# Substitutions in a nanobody against a MogA/MoaB family protein

The target is a MogA/MoaB family molybdenum cofactor biosynthesis protein from Methanobrevibacter.

Target sequence: MESKTTKEHQNASSKDITCGIITLSDSRSKKEDLSGDYLESEITERYSLKSRLVIKDERQDLLDAINKMVDENIDVILTNGGTGLSVRDITVETVEELFDKKIDGFGEIFRHESYLEIGSGALLSRATAGVYKNSCIFSMPGSPNAVKTACKIIIDELPHIVHHAQK

Starting nanobody, numbered sequentially along the chain: QVQLVETGGGSVQAGDSLTLSCAASERILDLFRMGWYRQVPGKEREPVAALVVRIDRTNYADSVEGRFTISRDNAKNTMYLRMSSLKPEDTAVYYCAAEGRRGPPGDFDYWGQGTQVTVSS

Computed backbone of the complex, before any changes:
Amino acid sequence: MESKTTKEHQNASSKDITCGIITLSDSRSKKEDLSGDYLESEITERYSLKSRLVIKDERQDLLDAINKMVDENIDVILTNGGTGLSVRDITVETVEELFDKKIDGFGEIFRHESYLEIGSGALLSRATAGVYKNSCIFSMPGSPNAVKTACKIIIDELPHIVHHAQK
Amino acid sequence: QVQLVETGGGSVQAGDSLTLSCAASERILDLFRMGWYRQVPGKEREPVAALVVRIDRTNYADSVEGRFTISRDNAKNTMYLRMSSLKPEDTAVYYCAAEGRRGPPGDFDYWGQGTQVTVSS
């Protein structure tokens, strides 16, 4: 059993992680954003939510949102939506241009878990993550199922990931 | 497995208020969301209200917005539906529903047995 001091240190460290949520959708508002609500629910149980935005599927809107959150010293930025293959789907390409370091494992594990759920449909499951300045960005598809899968993979690992990304 | 038990149904007159309760067998904070549905015989079950439990986000069907209020008491593991300004068209069997934080997406996983609400003109 860990000492009382060790447990208090770990609990405080977990709550020090700050998060932001970006939903990319041409149709959803915050009132109608179940995936964003799920992400917020998982984050607020464990960490501090500093910002949550719903934006259109536009490259410049995404860049502006990300840079605003980075300027606010947000440790983890979670995006959902805009990861498909249509002309309007710009998330993966936009965030990957920003990364100082890519976290290849997220997309790989995400597709693995998706394959277990939906089989070969996982070929279309685009997800990516990376370090941009002092922030970690995790981008996932916009469906409620996709955000549940992403949280299963990363939500409890965020302090560890941030620690390594911030040296 | 989450078990849900509705109480508080009954017969009232138009304009009255009524509060339904839904007791859950587990902590409601361990759920993603809970909700109320209703069904008139011969019709499909329709959504009435929903609550994302941990962030207290509520949604209402247009037909009840402004008249019904969903709420919860976490210590009692109970969700409520306060129904004000009741109309005869609110007459239905009301079902409590819940969605777990894990498992298949999008649909409510658990359902109560329902409680009858009857509103006389």

All structures and outcomes described here are computed predictions, not measurements.

## Tryptophan in place of Ile55

The binder's Ile55, in CDR2, rests against Asp37, Glu40 and Ser41 on a target helix. There is reason to expect that tryptophan makes binding much weaker. The candidate has no reliable docked structure, perhaps because the indole ring is too bulky here.

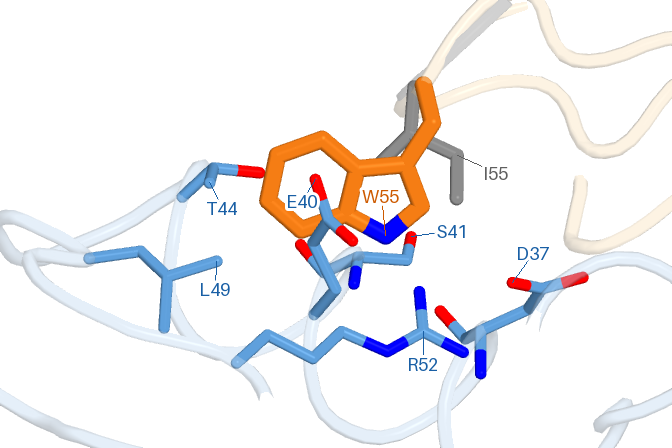
Tryptophan in place of Ile55, overlaid on the earlier pose near Asp37, Glu40 and Ser41, with the old side chain gray, the new one orange and target residues blue. The close-ups each come from a single predicted structure, whose polar contacts are dashed; the description keeps to bonds found in a majority of the models.

## Valine in place of Ile55

Valine shortens the same side chain by one carbon. The prediction is weakened binding relative to the starting design. Val55 still touches target Asp37 and Glu40 but misses Ser41, and a new contact between binder Pro105 and target Pro144 apparently does not compensate.

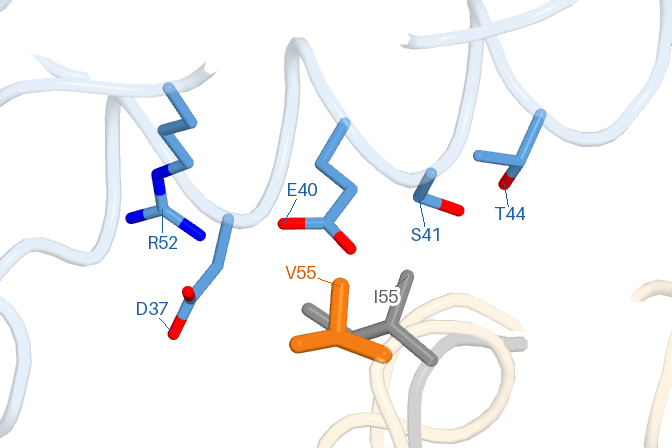
Valine in place of Ile55, beside target Asp37, Glu40 and Ser41.

## Isoleucine in place of Val52, leucine in place of Ile55

Binder Val52 lies against target Asp37, which Ile55 also touches. The model indicates essentially unaltered binding, and the starting design is retained. Both new residues keep their predecessors' contacts, suggesting that this patch tolerates modest aliphatic changes. Hydrogen bonding from binder Gly100 to target Lys148 and a salt bridge from binder Arg102 to target Glu42 also appear, without evident benefit.

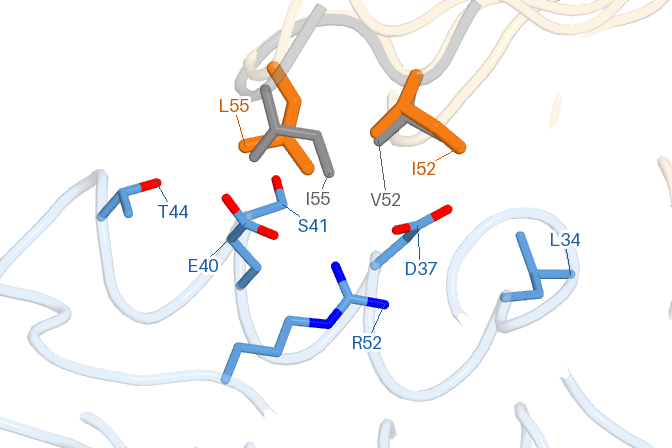
Isoleucine in place of Val52 and leucine in place of Ile55, near target Leu34, Asp37, Glu40 and Ser41.

## Serine in place of Arg54, tyrosine in place of Arg57, alanine in place of Gly106

In CDR2, Arg54 leans on target Glu45, and Arg57 forms a salt bridge with target Asp37 despite the target's nearby Arg52. Gly106, in CDR3, grazes target Lys148. When these substitutions are introduced, predicted binding declines sharply. No dependable pose emerges; removing two positive charges from an acidic surface is a plausible cause.

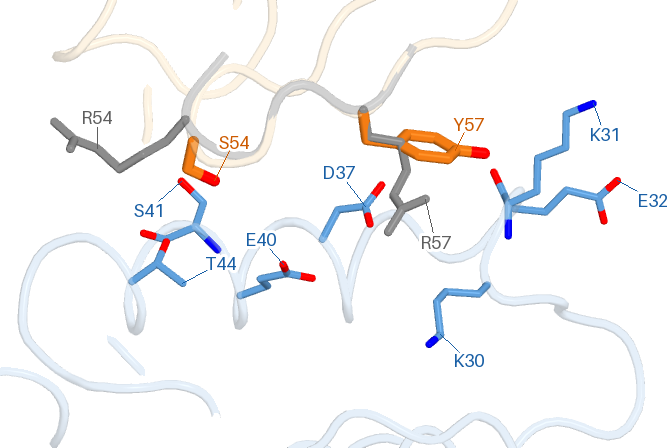
Serine in place of Arg54 and tyrosine in place of Arg57, overlaid on the earlier pose near target Asp37, Glu40 and Ser41.

## Isoleucine in place of Val52, leucine in place of Arg54, serine in place of Gly106

The original residues meet target Asp37, Glu45 and, marginally, Lys148, respectively. This combination is expected to make binding much weaker, and its placement is uncertain. Since Ile52 is tolerated in an earlier candidate, suspicion falls on the other two substitutions.

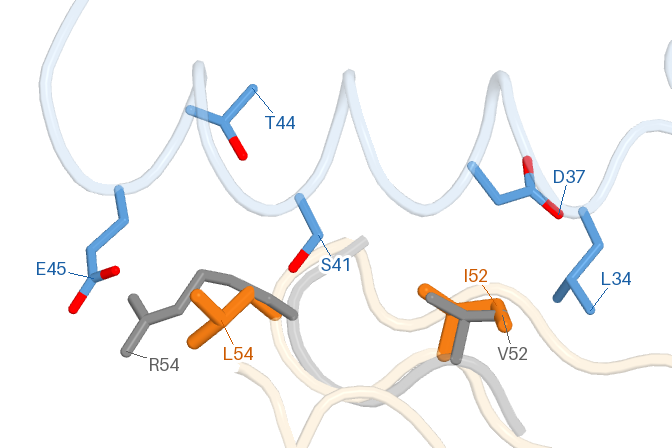
Isoleucine in place of Val52 and leucine in place of Arg54, near target Asp37, Ser41 and Glu45.

## Tyrosine in place of Arg57, glutamine in place of Gly100, lysine in place of Arg101

Binder Arg57 pairs with target Asp37, and Gly100 brushes target Lys148. Arg101, in CDR3, hydrogen-bonds through its backbone to target Tyr38 and forms salt bridges with Glu42 and Glu45, close to the target's Arg46. Computed binding is greatly weakened, with no convincing pose. Lysine preserves the charge at 101, so the lost Arg57 bridge or crowding at 100 may matter more.

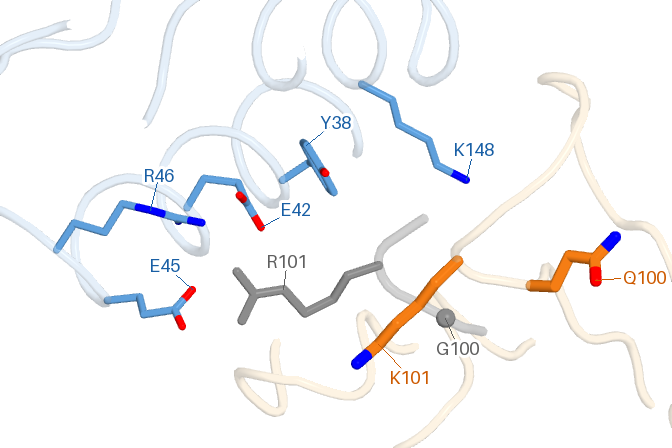
Glutamine in place of Gly100 and lysine in place of Arg101, near target Tyr38, Glu42, Glu45 and Lys148.

## Lysine in place of Arg54, methionine in place of Ile55, phenylalanine in place of Pro105

Binder Arg54 and Ile55 cover the target from Asp37 to Glu45, while Pro105, in CDR3, rests on target Asn145. The model reports severely impaired binding. Without a trustworthy structure, no contacts explain the result, and the starting design remains the best design so far.

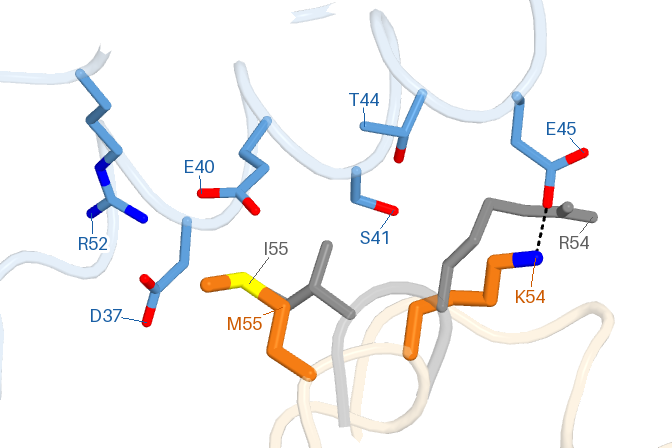
Lysine in place of Arg54 and methionine in place of Ile55, near target Asp37, Glu40, Ser41 and Glu45.

## Threonine in place of Gly106, tryptophan in place of Phe108

Binder Gly106 only skims target Lys148, and Phe108 has no lasting target contact. With both substitutions, predicted binding improves, and this candidate becomes the best design so far. Thr106 just reaches target Asn145 and Trp108 makes no stable contact, but binder Arg102 gains a hydrogen bond to target Tyr38 and a salt bridge with Glu42. The pair may act indirectly by shaping CDR3.

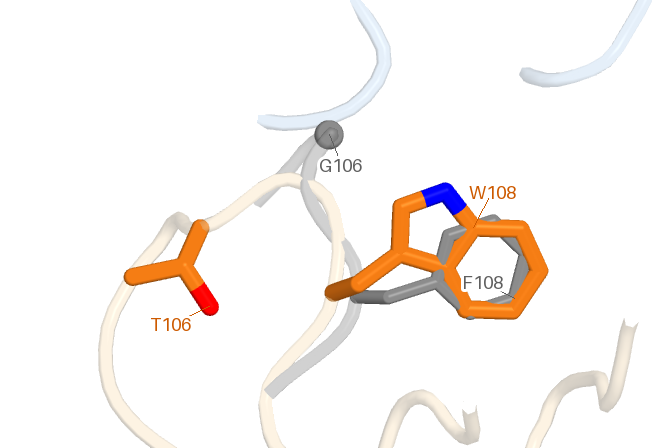
Threonine in place of Gly106 and tryptophan in place of Phe108, with the old binder overlaid on the new pose and no target residue near enough to draw.

## Serine in place of Phe32, glycine in place of Arg101

Binder Phe32, in CDR1, nestles against target Leu34, Asp37 and Tyr38; Arg101 engages Tyr38, Glu42 and Glu45. There is reason to expect far weaker binding from this pair. The candidate cannot be placed reliably, probably because two large interface side chains disappear together.

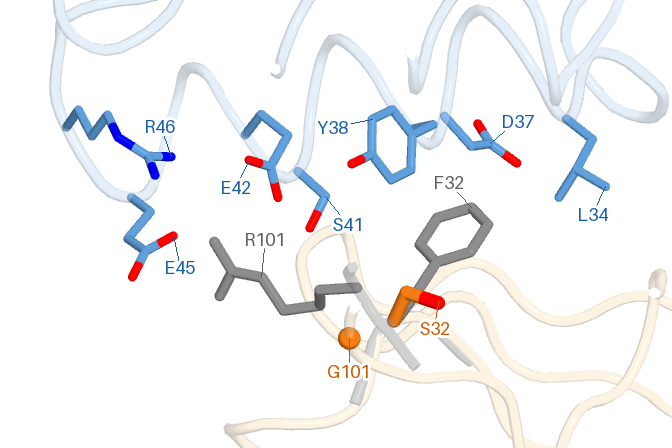
Serine in place of Phe32 and glycine in place of Arg101, overlaid on the earlier pose near target Leu34, Tyr38, Glu42 and Glu45.

## Leucine in place of Val52, threonine in place of Gly100

Binder Val52 touches target Asp37, and Gly100 sits at the edge of Lys148. Relative to the best design so far, predicted binding is much weakened, and the pose is unresolved. Both candidates that replace Gly100 fare badly, hinting at little room there, though neither isolates that position.

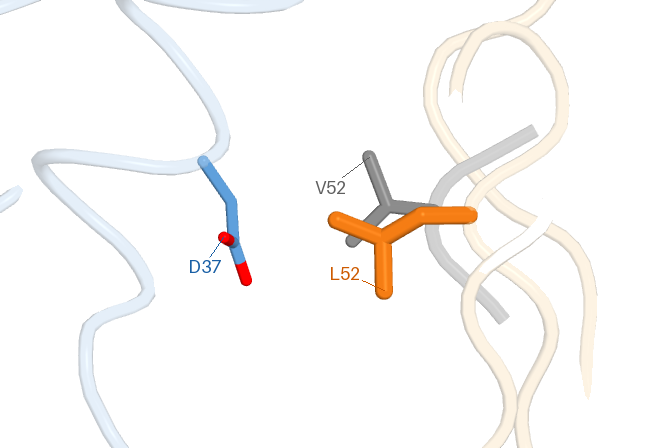
Leucine in place of Val52, beside target Asp37.

## Tyrosine in place of Asn59, phenylalanine in place of Arg101, leucine in place of Pro105

Binder Asn59 hydrogen-bonds to the backbone of target Lys31, Arg101 pairs with Glu42 and Glu45, and Pro105 meets Asn145. The model indicates improved binding, and all three substitutions are carried forward.

Tyr59 hydrogen-bonds to target Asp37, and Leu105 touches Glu117 and Asn145. Phe101 keeps the backbone bond to Tyr38 while lying against Tyr38, Ser41 and Glu42. Binder Arg54 gains a hydrogen bond to the Ser41 backbone, although Ile55 loses Ser41 and Arg57 loses a bridge to Glu40. Broader packing may outweigh the lost charge pairs, but this candidate cannot apportion credit.

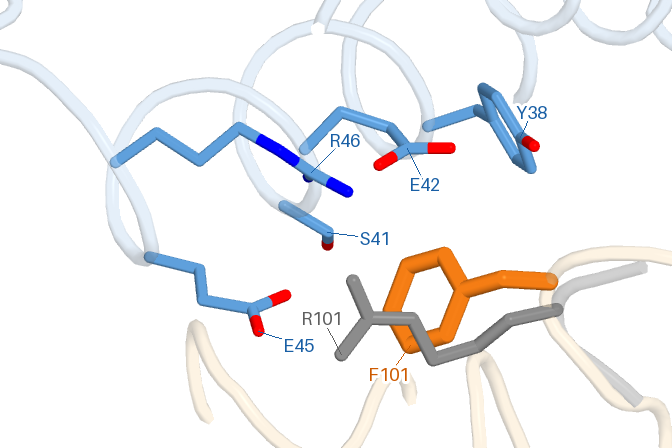
Phenylalanine in place of Arg101, among target Tyr38, Ser41, Glu42, Glu45 and Arg46.

## Histidine in place of Leu105

Binder Leu105 lies against target Glu117 and Asn145. When histidine enters the best design so far, predicted binding improves, and the substitution is kept. His105 settles against Pro144 and Asn145, and its backbone hydrogen-bonds to Asn145. A flat, polar ring probably suits this partly polar site better than leucine does.

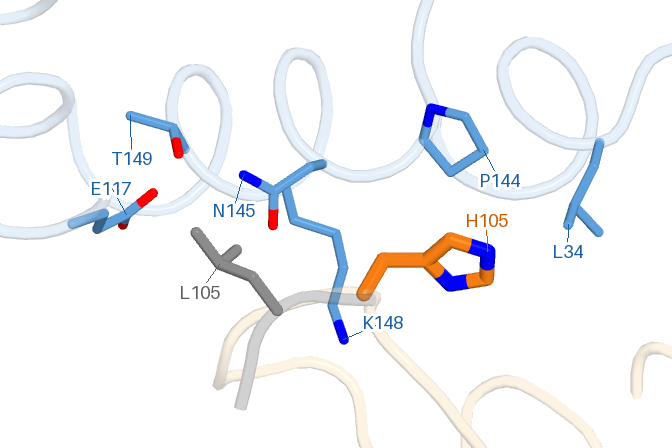
Histidine in place of Leu105, near target Glu117, Pro144 and Asn145.

## Arginine in place of Phe101

Binder Phe101 covers target Tyr38, Ser41 and Glu42. Restoring arginine is expected to make binding much weaker. The salt bridges to Glu42 and Glu45 return, as does binder Arg57's bridge to Glu40. However, the ring's packing is gone, a positive charge again approaches target Arg46, and binder Arg54 loses its hold on Ser41. This isolated change suggests that packing is worth more here than charge pairing.

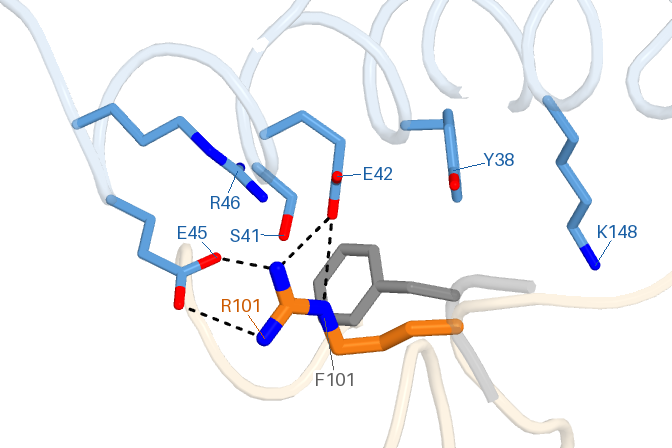
Arginine in place of Phe101, near target Tyr38, Glu42, Glu45 and Arg46.

## Threonine in place of Arg27, threonine in place of Arg57, tyrosine in place of Phe101

Binder Arg27 grazes target Glu45, Arg57 bridges to Asp37, and Phe101 covers Tyr38, Ser41 and Glu42. The prediction is weakened binding relative to the best design so far. Tyr101 preserves the ring contacts and adds a hydrogen bond to Ser41, but binder Arg54 loses that residue. Thr27 falls out of steady contact, and Thr57 hardly reaches Asp37. The missing salt bridge may contribute, so tyrosine alone cannot be blamed.

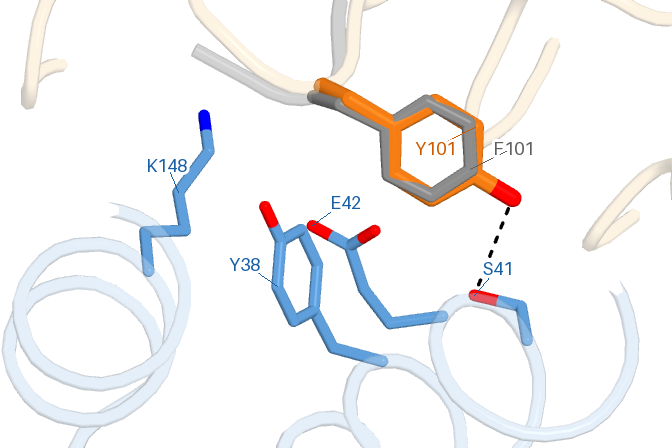
Tyrosine in place of Phe101, beside target Tyr38, Ser41 and Glu42.

## Leucine in place of Ile55, serine in place of Arg102, proline in place of His105

Binder Ile55 touches target Asp37 and Glu40, and His105 meets Pro144 and Asn145. Arg102 hydrogen-bonds to target Tyr38, pairs with Glu42 and rests on Lys152. The model reports greatly impaired binding. Leu55 keeps its contacts, and Pro105 retains Asn145 while exchanging Pro144 for Glu117. Ser102 makes no lasting contact, a likely source of the decline, and binder Arg54 again releases Ser41.

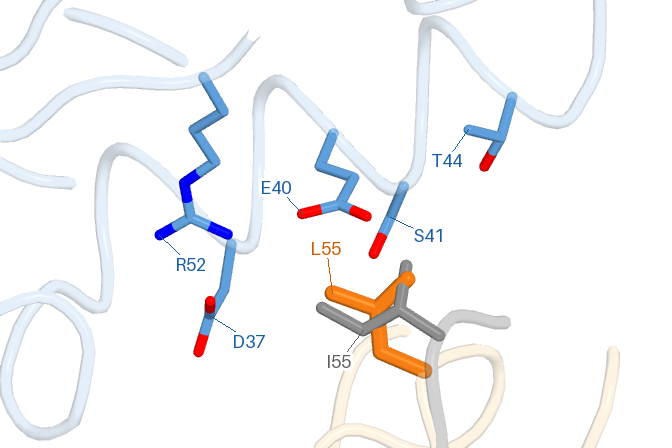
Leucine in place of Ile55, near target Asp37, Glu40 and Ser41.

## Asparagine in place of Phe32, isoleucine in place of Val52, glutamine in place of Arg102

Binder Phe32 now spans target Leu34, Asp37, Tyr38 and Ser41. Val52 touches Asp37, and Arg102 links Tyr38, Glu42 and Lys152. With these substitutions, predicted binding drops steeply and no credible pose remains. Losing the aromatic ring, the positive charge or both could account for this.

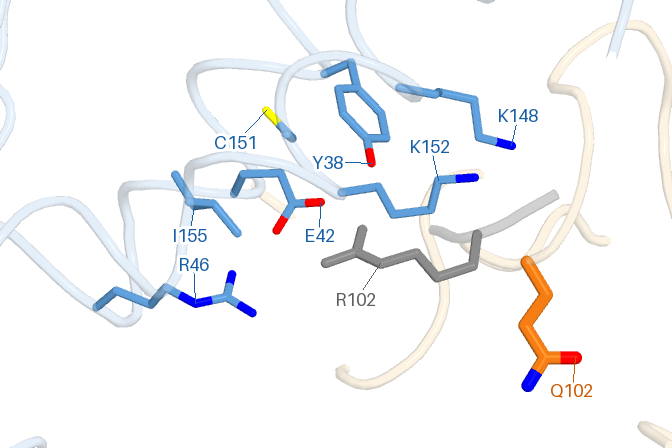
Glutamine in place of Arg102, overlaid on the earlier pose near target Tyr38, Glu42 and Lys152.

## The final design and what the target favors

The best design overall is the candidate that introduces His105, and it also carries Tyr59, Phe101, Thr106 and Trp108. Its interface is modelled with confidence, and its predicted binding is far better than that of the starting design.

Final sequence: QVQLVETGGGSVQAGDSLTLSCAASERILDLFRMGWYRQVPGKEREPVAALVVRIDRTYYADSVEGRFTISRDNAKNTMYLRMSSLKPEDTAVYYCAAEGFRGPHTDWDYWGQGTQVTVSS

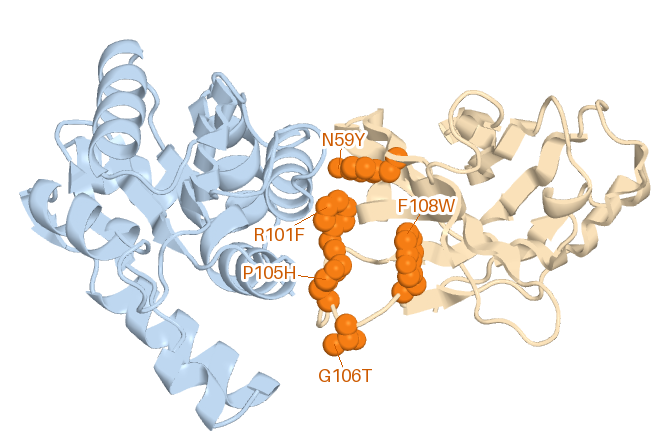
The final complex, with the target pale blue, the binder pale orange and side chains that differ from the start as orange spheres.

The predictions favor covering the target helix from Leu34 to Glu42 with aromatic and medium-sized aliphatic side chains: phenylalanine at binder positions 32 and 101, valine at 52 and isoleucine at 55. Polar partners surround this core, with Arg57 and Tyr59 on target Asp37, Arg54 on the Ser41 backbone, and Arg102 on Tyr38 and Glu42. At a second patch, binder His105 fits against target Pro144 and Asn145, while Glu99 and the backbones of Gly100 and Gly103 hold target Lys148. Thr106 and Trp108 appear to help indirectly, as a pair.

The clearest things to avoid are tryptophan or valine at 55 and arginine at 101, despite its salt bridges. Replacing Phe32, Gly100 or the arginines at 54, 57 and 102 also looks unfavorable, although that evidence comes only from combined substitutions.